The target was a bacterial DUF4376 domain-containing protein: MNRKVAIFNFDGSFNKFEDNRTIVEAQNQNIEIAREQCTKTINDSGIDSTTQQNASLGIYPPERCEAIKSYISACRNEYLRCKALILSAQTNDEADAVQFVAPPVPEGI

The starting design was a 68-residue minibinder: STLRMPVDILGPGKILVTAGDYRFYVDGDDMYFALVGSDDWTPVSRTRNPEVLFYARMVRTTKRLLSQ

In silico complex, binder last:
């Protein structure tokens, strides 16, 4: 989904940027981006859906199960922080400025 | 009298721009184009198509201005 439109004059010179999104559209777009970033962050740390389920079932050593669950929770909490800020945004630029910050990956996951 | 080029910001130094019948993907110093609806990306450096080259100049300007 586009955030901005670049407008050029017919001669190729730059005119302006337009933002034709409503605040609701900008908020929904940014919430979806944050949710995707949360999922990507968990997967990139090596915690795929099977690993998540095994940790929930206690299959790994207890310390590893707890580390996995704690990291997923940290990622989810960062997503929720982003969502709350996005929903409180009053302009499209404010919604766009909210960035998901991946929690540090602990050793041994 | 104006050209409208929708822009999507995909990440640091990565944008996707639609210009006419083409999409342009920029990743750092690399730029690719494809027809809208196609996944057949071609480096802009390999084309002699004057319309693509004209749009590519505007896409470079767009990326520069977004970095400010």
């Amino acid at each position: 989904m586009n955030r901005k439109v670049a407008i050029f004059n017919f001669d190729g010179s730059f005119n302006k940027f337009e933002d034709n999104r409503t605040i609701v559209e900008a908020q929904n777009q940014n919430i979806e981006i944050a949710r995707e970033q949360c999922t990507k962050t968990i997967n990139d740390s090596g915690i795929d859906s099977t690993t998540q389920q095994n940790a929930s079932l206690g299959i790994y050593p207890p310390e590893r199960c707890e580390a996995i669950k704690s990291y997923i929770s940290a990622c989810r909490n960062e997503y929720l922080r982003c969502k709350a800020l996005i929903l409180s945004a009053q302009t499209n630029d404010e919604a766009d400025a909210v960035q998901f910050v991946a929690p540090p990956v602990p050793e041994g996951i | 009298s104006t050209l409208r080029m929708p822009v999507d910001i995909l990440g640091p130094g990565k944008i996707l721009v639609t210009a006419g019948d083409y999409r342009f993907y920029v990743d750092g110093d690399d730029m690719y184009f494809a027809l809208v609806g196609s996944d057949d990306w071609t480096p802009v450096s390999r084309t002699r198509n004057p319309e693509v080259l004209f749009y590519a100049r505007m896409v470079r300007t767009t990326k520069r201005l977004l970095s400010q």

The starting site centered on a target strand, which the binder's first strand joined through backbone hydrogen bonds from Leu3, Met5 and Val7. Binder Arg4 formed a salt bridge with target Glu18, and the binder's helix covered target Phe8, Phe14 and Phe17. All structures and effects on binding described here were computed, not measured. Each variant was made from the best design so far, the incumbent, and compared with it.

## Variant 1: L3Y and M5Y

L3Y with M5Y merited a look because the pair was predicted to impair binding. Both tyrosines kept their backbone hydrogen bonds, and binder Tyr3 gained packing against target Phe10. However, binder Tyr5 lacked the methionine's packing against target Ala6, and binder Phe54 lost contact with target Gly12. Neither edit could be blamed alone, and neither was kept.

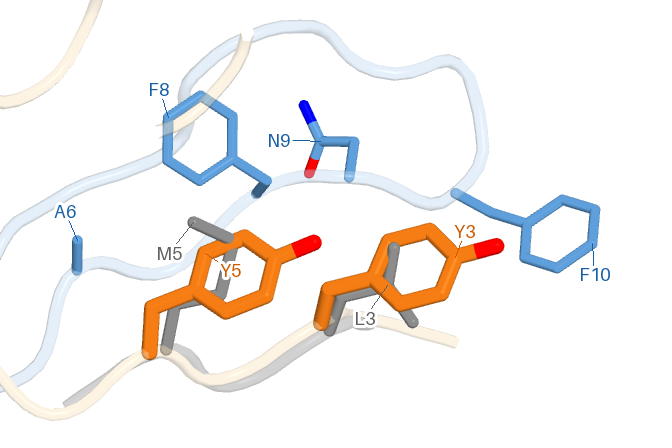
L3Y and M5Y near target Ala6, Phe8 and Phe10, with old side chains in gray, new ones in orange and target residues in blue. Dashes in these pictures mark polar contacts in a single prediction; some don't hold up in repeat predictions, and the text doesn't count them.

## Variant 2: T2I and V7D

T2I with V7D appeared highly detrimental to predicted binding and was discarded. Binder Thr2 had rested against target Ile7, and binder Val7 had paired with the backbone of target Arg3 and Lys4. The variant could not be placed reliably. Aspartate is a poor strand former and may have disturbed the pairing, although its effect was not isolated.

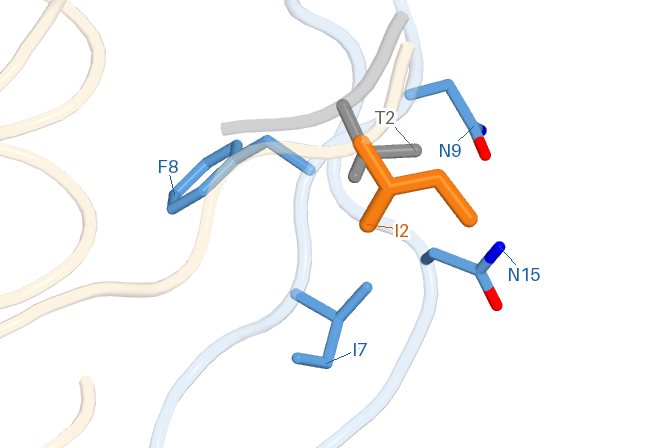
T2I near target Ile7, Phe8, Asn9 and Asn15.

## Variant 3: M5H and D8E

With M5H and D8E, modelled engagement with the target likely remained steady, so the incumbent stayed. Binder His5 retained the backbone bond to target Ala6 and the packing against target Phe8, while losing the packing on Ala6. Binder Glu8 only grazed target Met1, where aspartate had packed. Neither lost contact seemed essential.

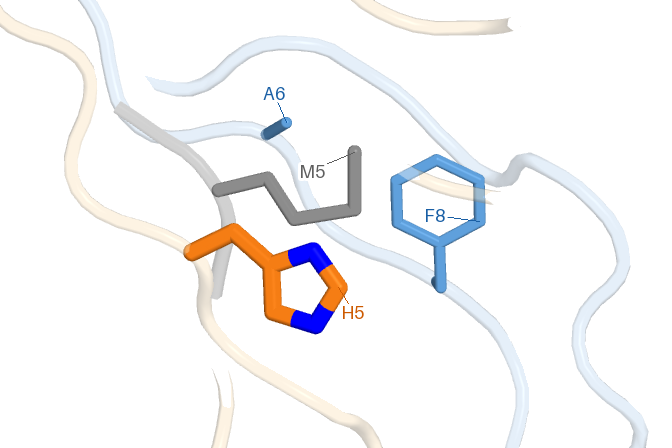
M5H beside target Ala6 and Phe8.

## Variant 4: T2S and F54N

The modelled complex suggested that T2S with F54N left binding about the same, and the pair was not adopted. Lacking threonine's methyl group, binder Ser2 only brushed target Ile7. Binder Asn54 gave up the ring's contacts with target Asp11 and Gly12, and binder Met58 also left Gly12, while binder Asp8 gained target Asn2. Packing on the target's Asp11–Gly12 loop therefore seemed dispensable.

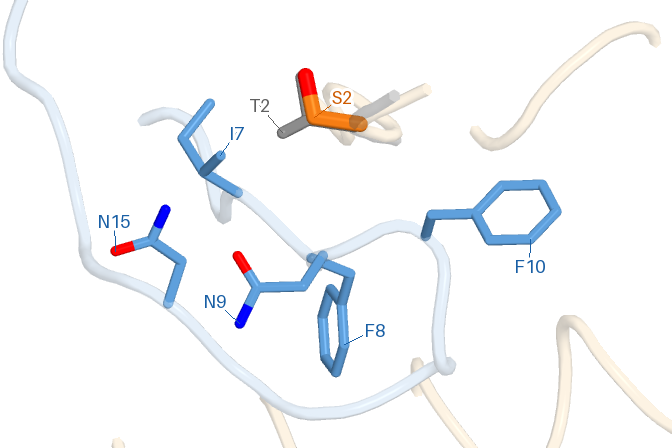
T2S near target Ile7, Phe8 and Phe10.

## Variant 5: V7R and F54E

Swapped into the incumbent, V7R and F54E severely impaired predicted binding and were rejected. No trustworthy arrangement of the complex emerged. Binder Val7 had again given way to a charged residue, which suggested that strand-favoring valine mattered there. Repulsion between binder Glu54 and target Asp11 was another possible cause.

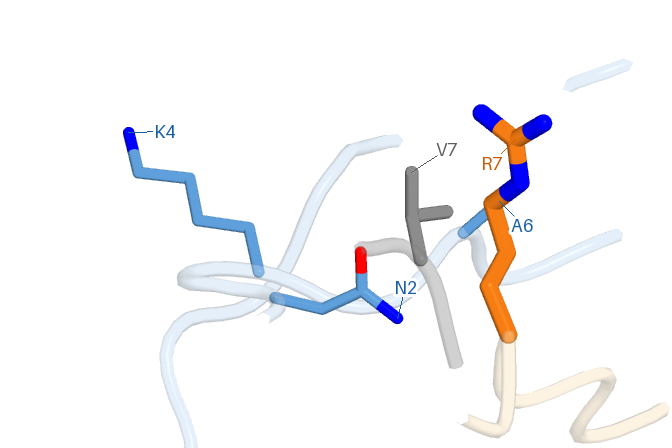
V7R near target Asn2, Lys4 and Ala6.

## Variant 6: R4W and M5W

R4W with M5W was instructive because predicted binding fell sharply, leaving the incumbent in place. The new contacts could not be established with confidence. Tryptophan could not reproduce the salt bridge from binder Arg4 to target Glu18, however, and adjacent indole rings may have crowded the paired strands.

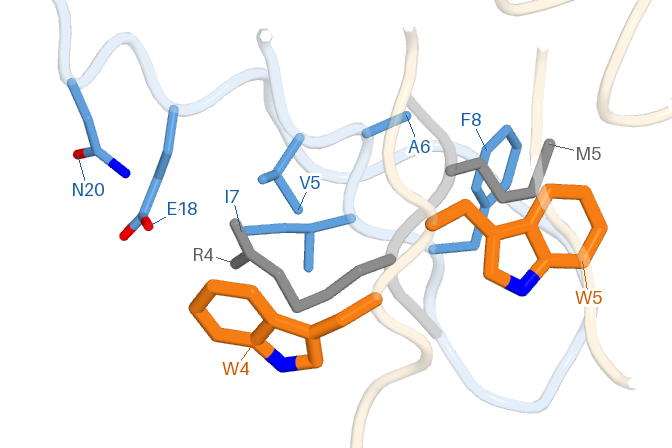
R4W and M5W near target Val5, Ala6, Ile7, Phe8 and Glu18.

## Variant 7: M5F and I9R

M5F with I9R appeared beneficial to predicted binding, and this variant became the incumbent. Binder Phe5 preserved the methionine's backbone bond and its packing against target Ala6 and Phe8. Binder Ile9 had made no consistent contact, whereas Arg9 lay against target Ile33 and hydrogen-bonded to target Asn30 and the backbone of Asp96 and Val98. Binder Leu10 also gained a backbone hydrogen bond to target Gln37, and binder Leu66 reached target Lys4.

Arginine plausibly suited this patch because its long stem can cover a nonpolar side chain while its tip donates hydrogen bonds. The new contacts pointed to I9R, but the gain could be assigned only to the pair.

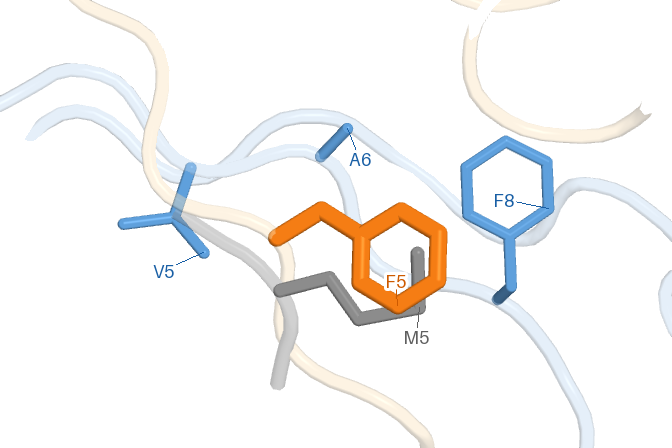
M5F beside target Val5, Ala6 and Phe8.

## Variant 8: G11T and P12Y

With G11T and P12Y, modelled engagement likely intensified, and both edits were carried forward. At the end of the binder's first strand, Gly11 had only skimmed the target, but Thr11 packed against the target's helical residues Glu36, Gln37 and Lys40. In the following binder loop, Pro12 had rested on target Gln37 and Gln99. Tyr12 instead packed against target Gln37 and Lys40, bonded to Gln37 through its own backbone, and hydrogen-bonded to target Thr41.

Threonine supplied a side chain where glycine had none, and tyrosine offered a broad ring and the hydrogen-bond donors that proline lacks. Together they apparently outweighed the lost links from binder Arg9, Leu10 and Thr62 to target Val98, Gln37 and Phe17, respectively.

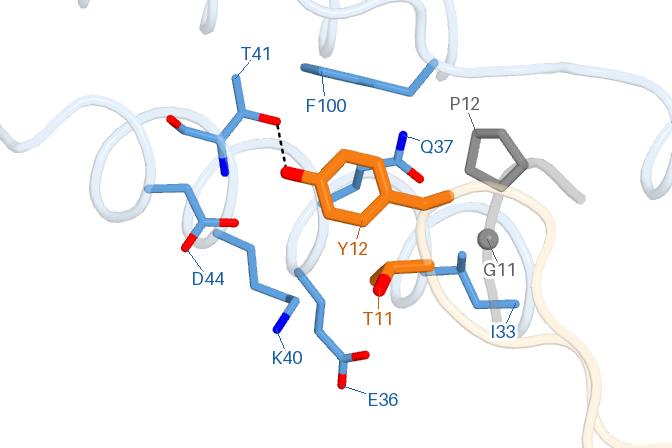
G11T and P12Y near target Glu36, Gln37, Lys40 and Thr41.

## Variant 9: L35P and F54R

The modelled complex suggested that L35P with F54R did not appreciably change binding, so neither was retained. Binder position 35, in the fourth strand, made no lasting target contact with either side chain. Binder Arg54 traded packing on target Asp11 and Gly12 for a hydrogen bond to the backbone of target Phe10, and binder Thr62 regained target Phe17. The exchange seemed roughly even.

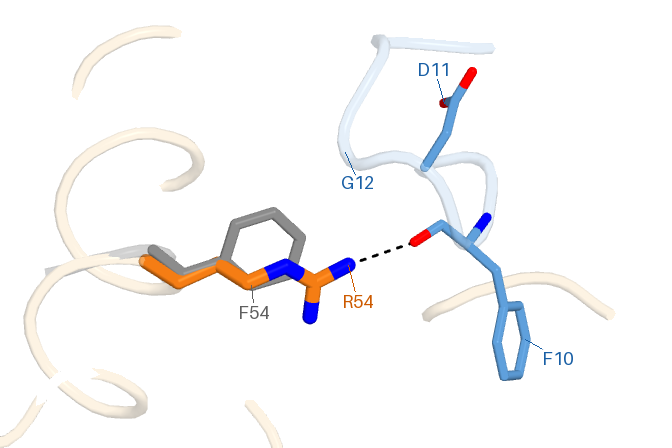
F54R beside target Phe10, Asp11 and Gly12.

## Variant 10: Y25K and F54R

Introduced into the incumbent, Y25K and F54R greatly weakened predicted binding and were dropped. The variant had no reliable placement, although binder Tyr25, in the third strand, had held no stable contact with the target. Because F54R had just been tolerated, suspicion fell on Y25K or the combination. The tyrosine may have supported the binder's own fold.

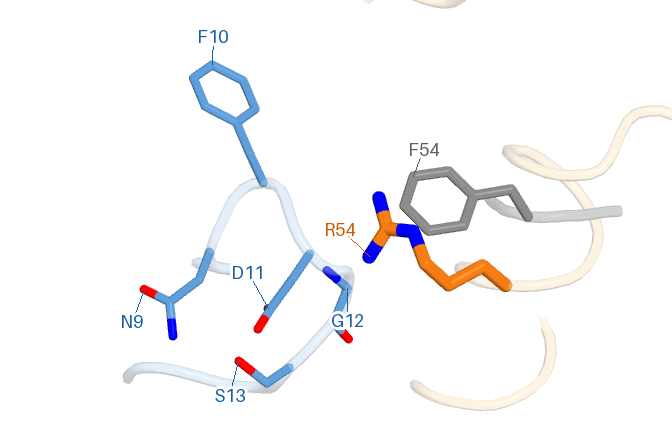
F54R near target Phe10, Asp11 and Gly12, with the variant laid onto the incumbent's pose.

## Variant 11: Y25K and L35P

Y25K with L35P deserved attention because it was predicted to impair binding, and the incumbent stood. Neither position engaged the target before or after. Binder Phe54 lost target Asp11 while binder Thr62 regained target Phe17, shifts that explained little. Both variants containing Y25K had now fared poorly, consistent with an indirect, structural role for the tyrosine.

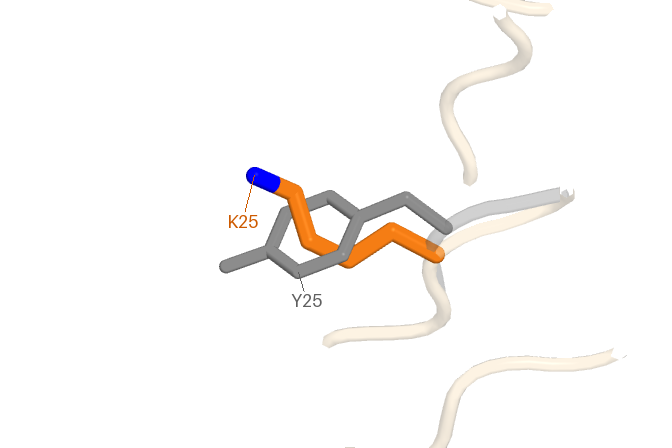
Y25K on the binder, with no target residue close enough to be drawn.

## Variant 12: K14T and F54R

K14T with F54R appeared detrimental to computed binding and was set aside. Binder position 14, in the second strand, had no persistent target contact in either form. Binder Arg54 again bonded to the backbone of target Phe10, and binder Ser1 switched from packing on that residue to backbone pairing with it. The contacts did not explain the decline, although the earlier tolerance of F54R cast some suspicion on K14T.

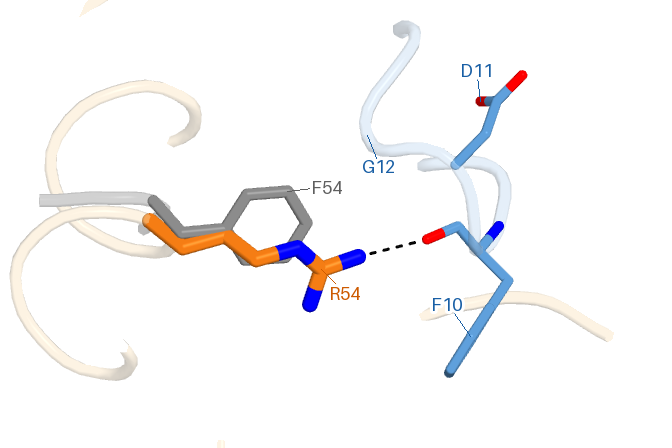
F54R near target Phe10, Asp11 and Gly12.

## Variant 13: F5I and R9I

With F5I and R9I, modelled engagement likely faded a great deal, and the incumbent was kept. Binder Ile5 preserved the ring's contacts with target Ala6 and Phe8. In the incumbent, binder Arg9 engaged target Asn30 and Ile33 and formed a salt bridge with target Asp96. Ile9 lost all of these and met target Arg3 instead, which binder Pro6 and Asp8 no longer packed against. Loss of the arginine's polar network seemed the likelier cause.

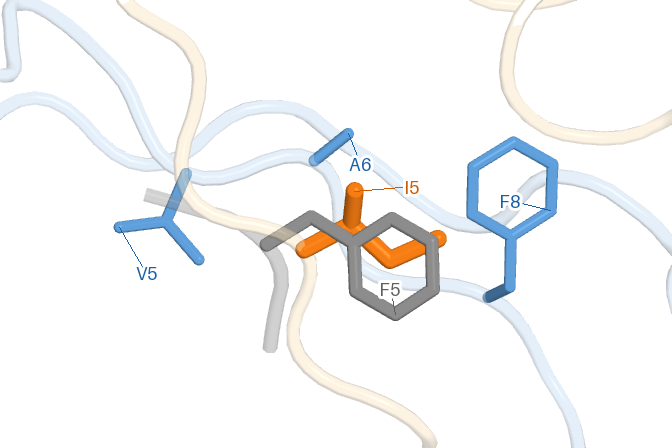
F5I beside target Val5, Ala6 and Phe8.

## Variant 14: R9I and F54R

The modelled complex suggested that R9I with F54R loosened binding greatly, and the pair was rejected. Short and uncharged, binder Ile9 merely brushed target Ile33. Nearby, binder Thr11 lost target Glu36, and binder Tyr12 lost its backbone bond to target Gln37, although Thr11 gained a bond to that glutamine. Binder Arg54 behaved as it had when tolerated, which strengthened the case for arginine at position 9.

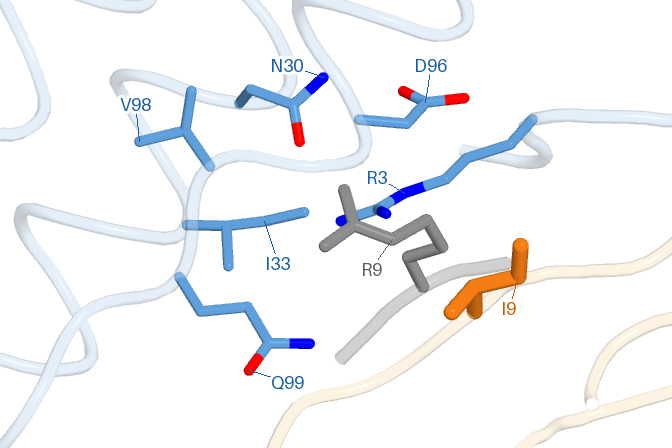
R9I near target Asn30, Ile33 and Asp96.

## Variant 15: R9G and L65F

Placed in the incumbent, R9G and L65F strongly impaired predicted binding and were not kept. On the binder's helix, Phe65 covered target Phe14 and Phe17 as leucine had. Binder Gly9 retained only a faint contact with target Ile33, and binder Thr11 and Tyr12 again lost their respective packing on target Glu36 and backbone bond to target Gln37. Every removal of binder Arg9 had accompanied a large predicted loss, whatever the partner edit.

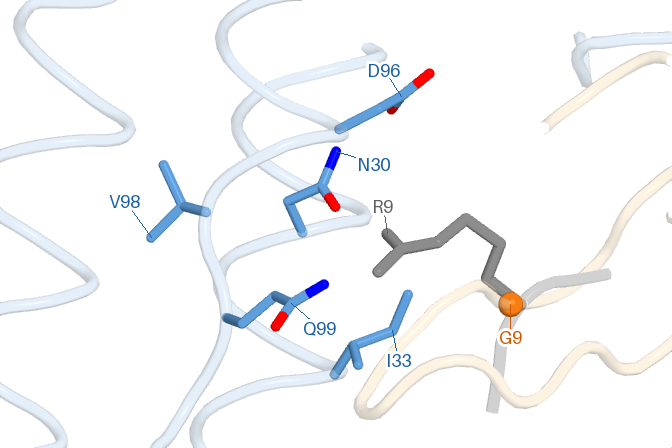
R9G near target Asn30, Ile33 and Asp96.

## Variant 16: F5V and G13N

F5V with G13N was worth examining because predicted binding dropped steeply, so the incumbent remained. The smaller binder Val5 kept its backbone bond and its contact with target Phe8 but no longer packed against target Ala6. In the binder's second strand, Asn13 lost glycine's slight contact with target Gln99. Binder Ser1 also lost its packing on target Phe10, as did binder Pro6 and Asp8 on target Arg3.

Histidine had surrendered the same Ala6 packing without evident cost, so that loss was an insufficient explanation. Valine's short, branched shape or the loss of glycine's flexibility may have shifted the first strand.

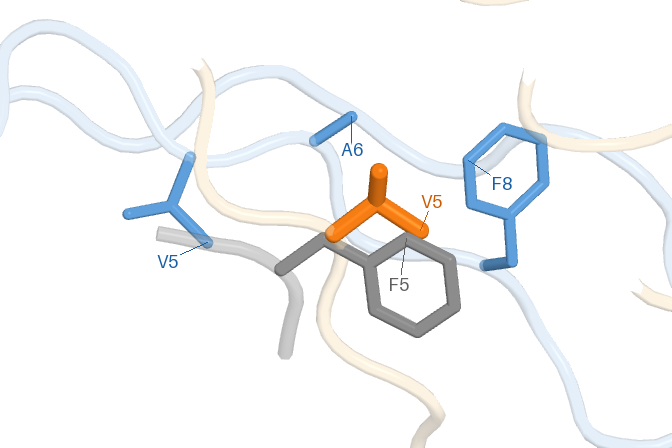
F5V beside target Val5, Ala6 and Phe8.

## The resulting design

The best design was variant 8, which carried M5F, I9R, G11T and P12Y and was predicted to bind far better than the start, with a confidently modelled interface: STLRFPVDRLTYGKILVTAGDYRFYVDGDDMYFALVGSDDWTPVSRTRNPEVLFYARMVRTTKRLLSQ

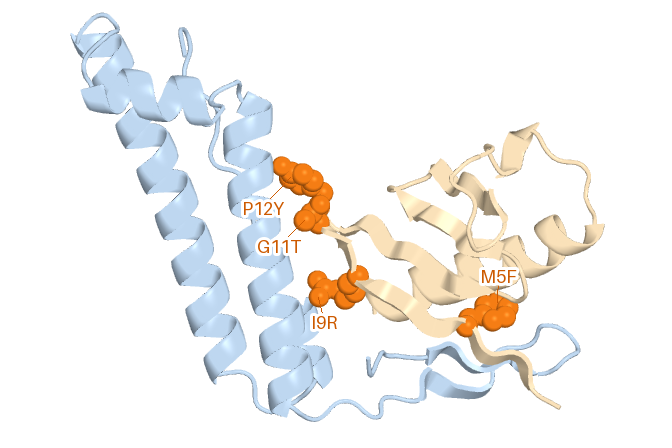
The whole final complex, with the target in pale blue, the binder in pale orange and the side chains that differ from the start as orange spheres.

The predictions favored a binder whose first strand paired with the target's backbone through Leu3, Phe5 and Val7, with binder Arg4 opposite target Glu18. Binder position 5 accommodated phenylalanine, methionine or histidine against target Phe8. On the binder's helix, Met58, Thr61, Leu65 and Leu66 supplied largely nonpolar cover for the target's phenylalanines, while position 54 seemed more permissive. The best-supported preference was for arginine at binder position 9, long and charged enough to engage target Asn30, Ile33 and Asp96. Binder Thr11 and Tyr12 were favored as a pair, adding packing and hydrogen bonds along the target helix from Glu36 to Thr41.

The predictions disfavored replacing binder Arg9 and, less certainly because edits came in pairs, placing a charge at binder position 7, tryptophan at position 4, or tyrosine, tryptophan or valine at position 5. They also argued for caution at binder Gly13, Lys14 and especially Tyr25, which may have shaped the interface while making little or no contact with the target.